User: Which surface does this antibody Fv cover on its target, a copper ion binding protein from Clostridiaceae?

Target: MKKMIVIEGMSCNHCTGRVERALSELDGVVVESVSVDKKNAVIKLEKEIDESVIRQTVDDAGYDVMEIREI

Starting Fv: VH: QVELVQSGAEVKKPGESLKISCKGSGYTFTDSNIGWVRQAPGKGLEWMGIIRRKNGTIRYSPSFQGQVTISADKSISTAYLQWSSLKASDTAMYYCATAGRTPSYFAYWGQGTLVTVSS VL: DIALTQPASVSGSPGQSITISCTGTSSDIGGLYDVSWYQQHPGKAPKLMIYDDDERPSGVSNRFSGSKSGNTASLTISGLQAEDEADYYCSSYIFRLARLVFGGGTKLTVL

Structure prediction before any mutation:
Amino acid sequence: MKKMIVIEGMSCNHCTGRVERALSELDGVVVESVSVDKKNAVIKLEKEIDESVIRQTVDDAGYDVMEIREI
Amino acid sequence: QVELVQSGAEVKKPGESLKISCKGSGYTFTDSNIGWVRQAPGKGLEWMGIIRRKNGTIRYSPSFQGQVTISADKSISTAYLQWSSLKASDTAMYYCATAGRTPSYFAYWGQGTLVTVSS
Amino acid sequence: DIALTQPASVSGSPGQSITISCTGTSSDIGGLYDVSWYQQHPGKAPKLMIYDDDERPSGVSNRFSGSKSGNTASLTISGLQAEDEADYYCSSYIFRLARLVFGGGTKLTVL
């Protein structure tokens, strides 16, 4: 299952590295892309994960989750 | 330009309550995380916690969880640090600080608020 | 317990280069863009000297540089000057815990 995470606050190339690192530390999450220009991250879930954990992870990295949708 | 102005020095007795403030200048305050840092006399810097921008989520250092309350009033661009019952060991300089959106470092610092707690 | 280890003191002569170390574990310093350095003169608020491991804020002399190798971050001050005498703190942001941690501080003396 893939999810798109719509993220505000990513304004530089260091931002994508922080988001990718933070999400990659979640068990069962594979980060496919993080894009400043598209304002999103795309992840593949290898196991079920509560969306609140994804939101907290991105928030703790310093960015805002505006939406999470399946794709 | 980001500017953080803290409330004045406090002299208190053990058991008294206290709320100190940190007022940010300009509209960037509402899009800024505000952290609090303690420095006991002659000692190093200690991260106490942070209030997150927009949603107001608060993260505390384990050493300070349950010991202080961090809050903010975004309508007046002000963050607060509060004790319900001061101890002598709370004597320290307290700084507020920010780097805007990121919680990972502090680019702008308030001038500090000296809190002295003595019998 | 999370601790960043700095030497208690470092000294150097004017014109020399010195390096201050900051050591943690791989889970404390092993991330990207998580280390910062602060200078603090007596009676003053700390000043950010380095962020994101090796970036200098506008207005900070290029005599200050940051680096990181393994679990150790380093602040290097070249062309040491009297006004560099201060306390220096490293910090790291620990993503897994959403917490910032300071090192114990290093007193730099310019002899």

Advisor: It covers a helical face bearing H14 and R18, and a neighbouring acidic stretch from D59 to D64. The structures are modelled, so every binding effect is a prediction, not a measurement. HC and LC mark the binder's heavy- and light-chain residues, and unmarked residues are the target's. Numbering runs sequentially along each chain.

User: How would you characterise the impact of LC F95Y on the bound state?

Advisor: It is predicted to be stabilised, and this becomes the running best. In CDR-L3, phenylalanine lies against R18 and A61, whereas tyrosine meets R18, R21 and A22. Its hydroxyl may suit these polar surroundings. Elsewhere, HC T57 gains a hydrogen bond to D59, and HC R53 loses its salt bridge to D64.

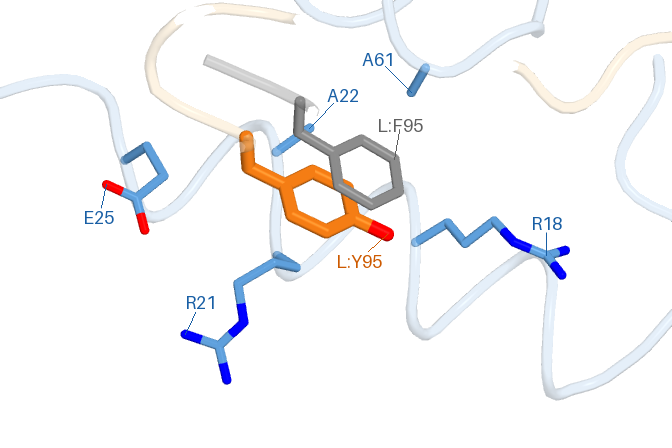
LC F95Y near R18, R21, A22 and A61, with the old side chain gray, the new one orange and target residues blue. These views use one predicted model apiece and draw its polar contacts as dashes; a bond that most other predictions lack is treated as absent in the text.

User: After HC T57S, does binding go down?

Advisor: Yes, predicted binding goes down. This CDR-H2 threonine hydrogen-bonds to D59, while serine only grazes Q56. HC R52 and HC N55 also lose contacts with D59, which gains at D60, Y63 and D64 apparently fail to offset.

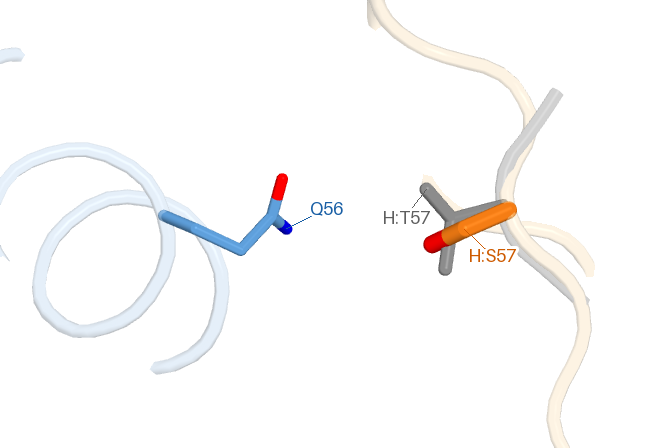
HC T57S near Q56, with the old binder laid onto the new pose.

User: Imagine a version differing from the running best only by HC R52M. How does its affinity compare?

Advisor: Its computed affinity is lower. The CDR-H2 arginine forms a salt bridge with D59 and hydrogen-bonds to its backbone. Methionine merely rests against D60, and two neighbouring hydrogen bonds to D59 disappear. A neutral side chain seems poorly matched to this acidic patch.

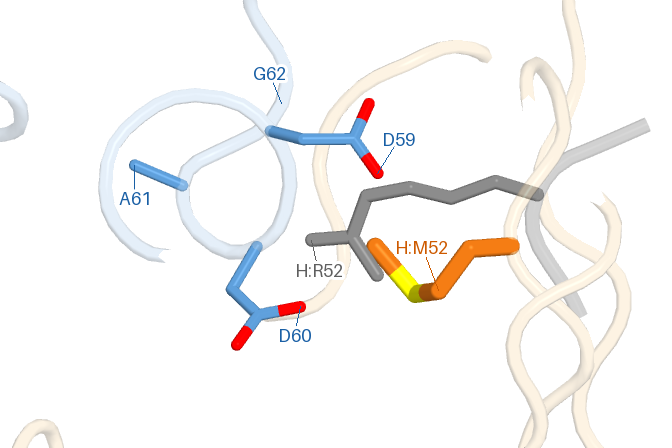
HC R52M beside D59, D60, A61 and G62.

User: What does HC P103R do to the bound state?

Advisor: The model has it destabilised. Proline in CDR-H3 sits against A61. Arginine instead reaches the backbone of D59 and D60, while HC T57 loses its bond to D59. Proline's compact, rigid ring may be worth more than the new hydrogen bonds.

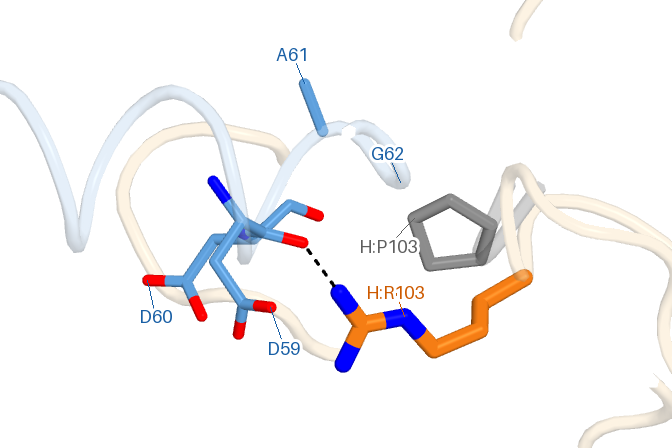
HC P103R beside D59, D60, A61 and G62.

User: Does binding drop with HC R101Y?

Advisor: Yes, it is predicted to drop. This CDR-H3 arginine lies against G9 and Y63, hydrogen-bonds to the G62 backbone and pairs with D64. Tyrosine touches C15 and Y63 but makes neither polar link, which probably explains the loss.

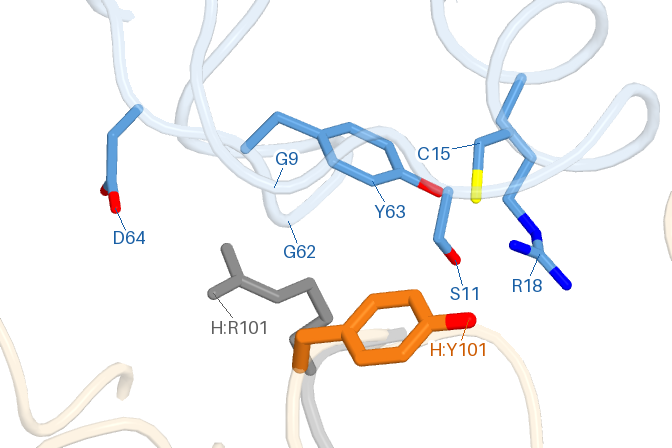
HC R101Y with G9, C15, G62, Y63 and D64.

User: Suppose the only replacement is LC Y95N. How does affinity compare?

Advisor: It is expected to be lower. Tyrosine spans R18, R21 and A22, but asparagine reaches only A22, and the HC T57 bond to D59 goes too. Polarity alone seems no substitute for a broad ring.

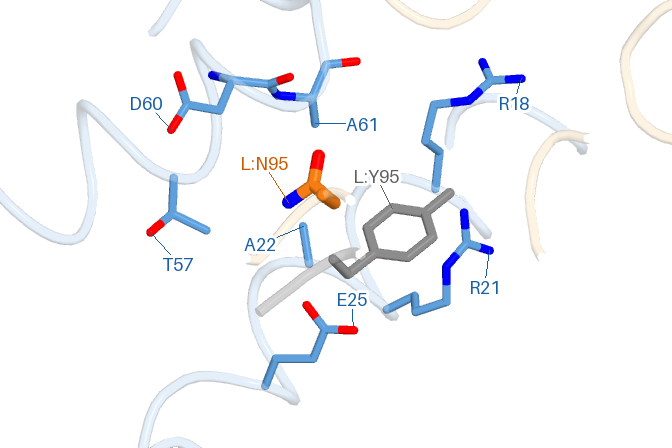
LC Y95N near R18, R21 and A22.

User: How does LC Y33D affect the bound state?

Advisor: It is predicted to be destabilised. The CDR-L1 tyrosine leans on R21 and hydrogen-bonds to it. Aspartate stays in contact but loses that bond and, despite its opposite charge, forms no salt bridge. It may be too short.

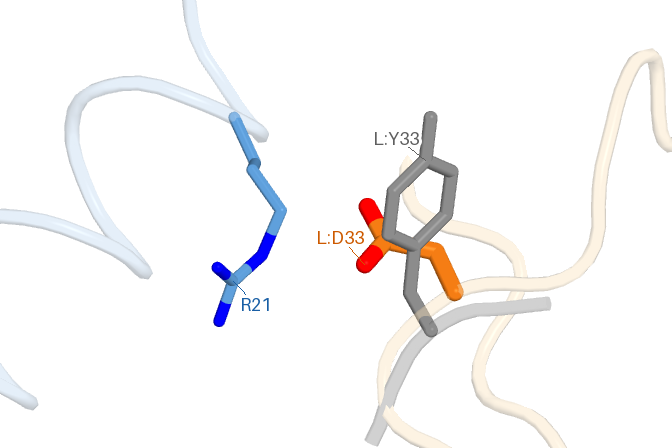
LC Y33D beside R21.

User: Is binding weakened by LC G31P?

Advisor: No, predicted binding goes up instead, and this replacement joins LC F95Y in the running best. Neither residue at this CDR-L1 position touches the target consistently, so contacts do not explain the gain. Proline might stiffen the loop in a useful shape.

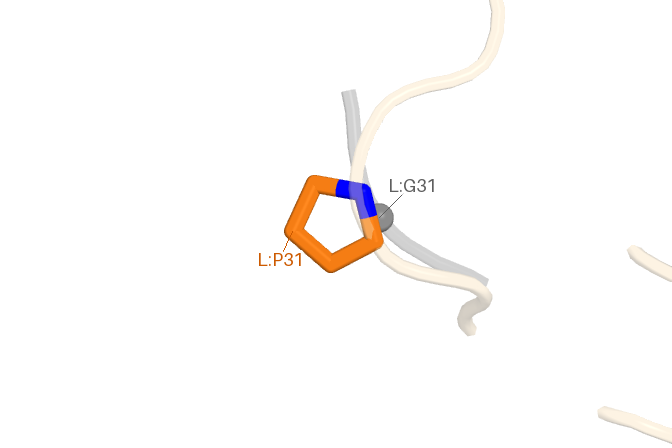
LC G31P, with no target residue close enough to be drawn.

User: Picture that running best with HC P103N. Where does its affinity stand?

Advisor: Far lower, by the prediction. Asparagine trades proline's contact with A61 for a hydrogen bond to the D60 backbone, and HC R101 loses its hold on G9, G62 and Y63. As with arginine here, a backbone bond seems unable to make up for proline's shape.

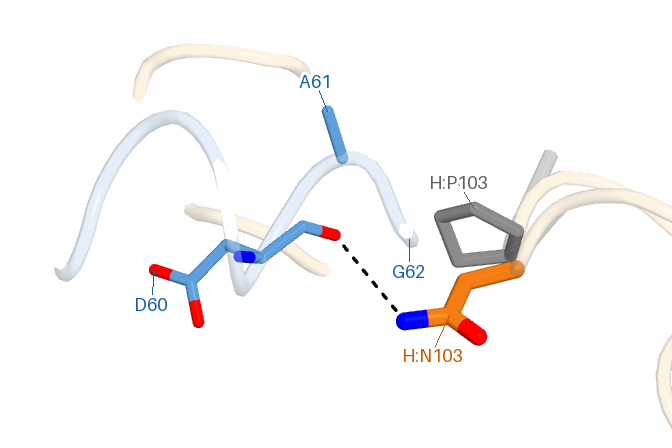
HC P103N near D60, A61 and G62.

User: How would you describe the bound state after HC R101G?

Advisor: It is strongly destabilised in the model. Glycine just brushes G62, giving up arginine's packing, backbone hydrogen bond and D64 salt bridge. It may also loosen CDR-H3.

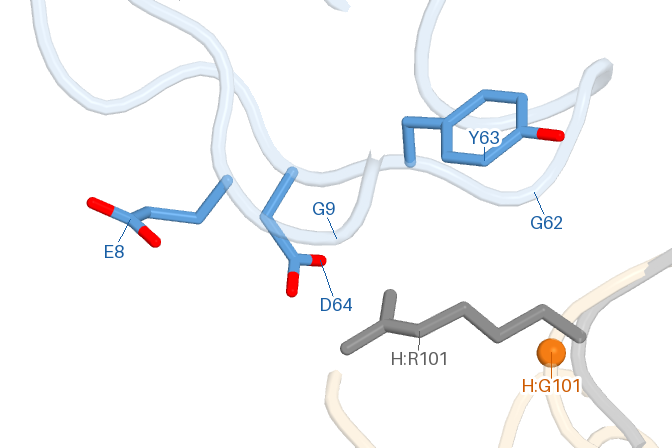
HC R101G with G9, G62, Y63 and D64.

User: Does binding fall in the HC T57R trial?

Advisor: No, it is predicted to rise, and the replacement is carried into the running best. Threonine offers a hydrogen bond to D59, whereas arginine lies along Q56 and forms salt bridges with both D59 and D60. Its reach and charge, which serine also lacks, appear to outweigh the loss of the HC R101 salt bridge to D64.

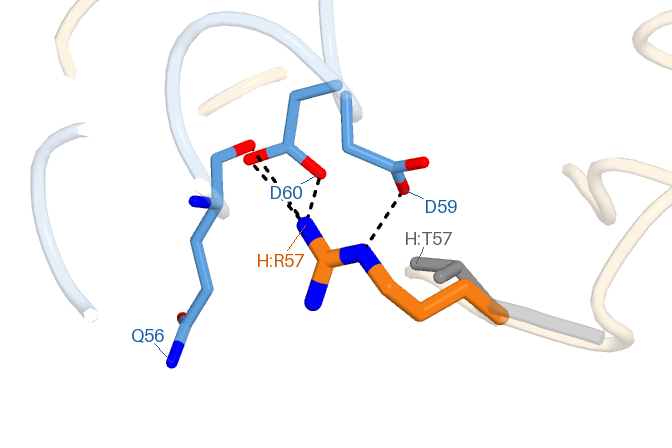
HC T57R beside Q56, D59 and D60.

User: If LC D52Y is the sole difference from the running best, how does affinity compare?

Advisor: Computed affinity is far lower. The CDR-L2 aspartate hydrogen-bonds to H14 and pairs with R18. Tyrosine keeps only a packing contact with R18, and LC Y33 loses its bond to R21. This spot seems to suit a small acid.

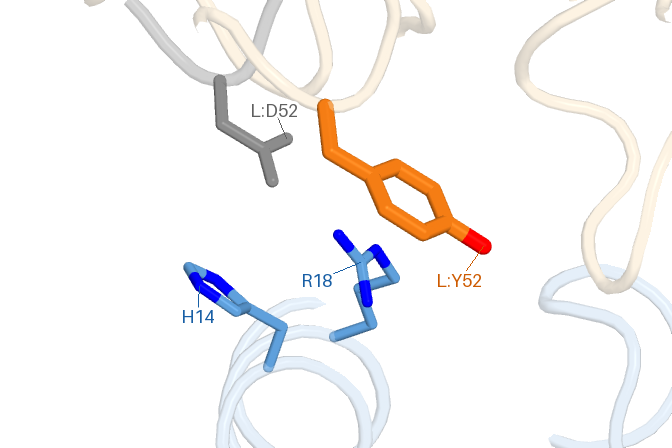
LC D52Y beside H14 and R18.

User: What is the impact of HC Y105M on the bound state?

Advisor: It is predicted to be essentially unaltered, so the running best stays. The CDR-H3 tyrosine only skims R18 and methionine makes no lasting contact, so little seems to be at stake.

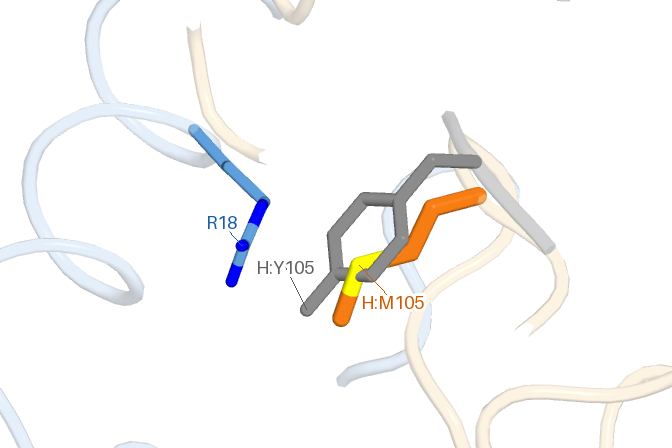
HC Y105M near R18.

User: After HC R101S, does binding decline?

Advisor: Yes, modelled binding declines. Serine keeps a hydrogen bond to the G62 backbone but loses arginine's packing against G9, G62 and Y63. Since HC R101 has no salt bridge in the running best, this suggests its long side chain matters beyond charge pairing.

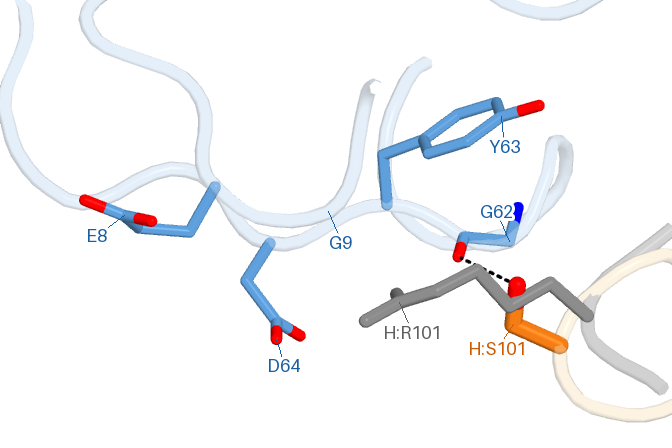
HC R101S with G9, G62, Y63 and D64.

User: Imagine changing only HC R52Q. What happens to affinity?

Advisor: It is expected to be far lower. In the running best, this arginine bridges D59 and D64 and hydrogen-bonds to the backbone of G62 and Y63. Glutamine bonds only to D60, and HC R57 loses its pairing with D59. HC R53 and HC R101 pick up D64, apparently without compensating. As with methionine, losing the charge looks costly.

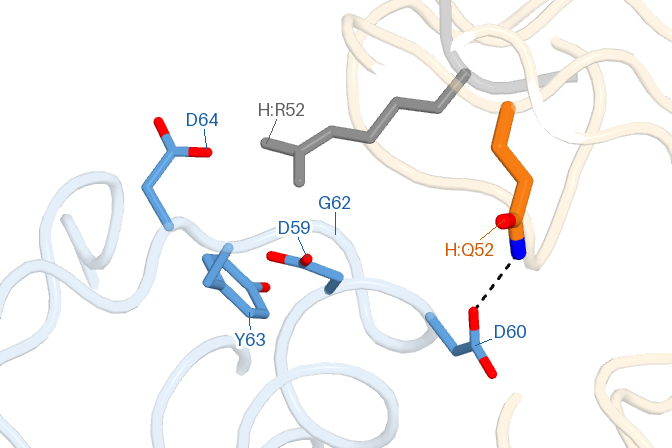
HC R52Q among D59, D60, G62, Y63 and D64.

User: How does the bound state respond to HC N33G?

Advisor: It is predicted to be greatly destabilised. This CDR-H1 asparagine scarcely reaches G62, and glycine has no stable contact. However, HC R52 loses its grip on G62 and Y63, so the asparagine may help position that arginine.

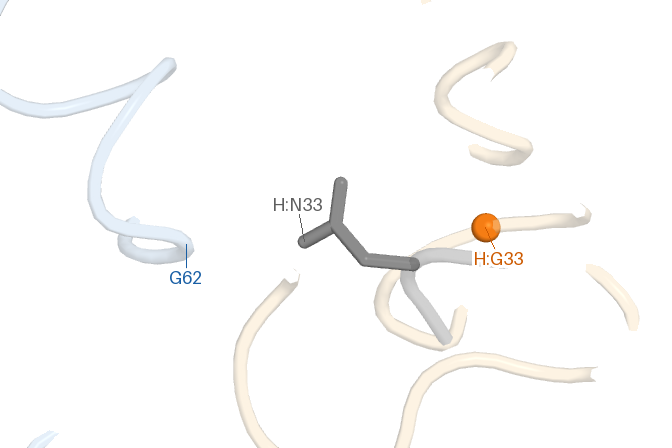
HC N33G near G62.

User: Which design is best overall?

Advisor: The one combining LC F95Y, LC G31P and HC T57R. It is predicted to bind far better than the start, with moderate confidence in its modelled interface.

Its sequence: VH: QVELVQSGAEVKKPGESLKISCKGSGYTFTDSNIGWVRQAPGKGLEWMGIIRRKNGRIRYSPSFQGQVTISADKSISTAYLQWSSLKASDTAMYYCATAGRTPSYFAYWGQGTLVTVSS VL: DIALTQPASVSGSPGQSITISCTGTSSDIGPLYDVSWYQQHPGKAPKLMIYDDDERPSGVSNRFSGSKSGNTASLTISGLQAEDEADYYCSSYIYRLARLVFGGGTKLTVL

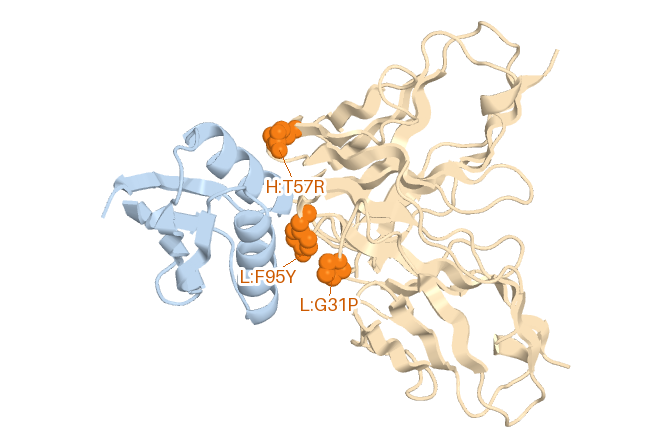
The whole final complex, with the target pale blue, the binder pale orange and the side chains that differ from the start as orange spheres.

User: What does this target want from a binder?

Advisor: The predictions favor positive CDR-H2 side chains facing D59, D60 and D64, notably HC R52 and HC R57. HC K54 and HC R59 add salt bridges, though no trial tests them. In CDR-H3, they favor the long HC R101 across G9, G62 and Y63, and the compact HC P103 against A61. On the helical face, they favor the small acid LC D52 at H14 and R18, with the tyrosines LC Y33 and LC Y95 around R21. LC P31 and HC N33 are preferred despite little direct contact, perhaps as structural support.

They disfavor neutralising HC R52, shrinking HC R101 or LC Y95, and putting a bulky ring in place of LC D52. Complementary charge also seems to need the right position: arginine improves predicted binding at HC 57 but weakens it at HC 103, although both reach D59 and D60.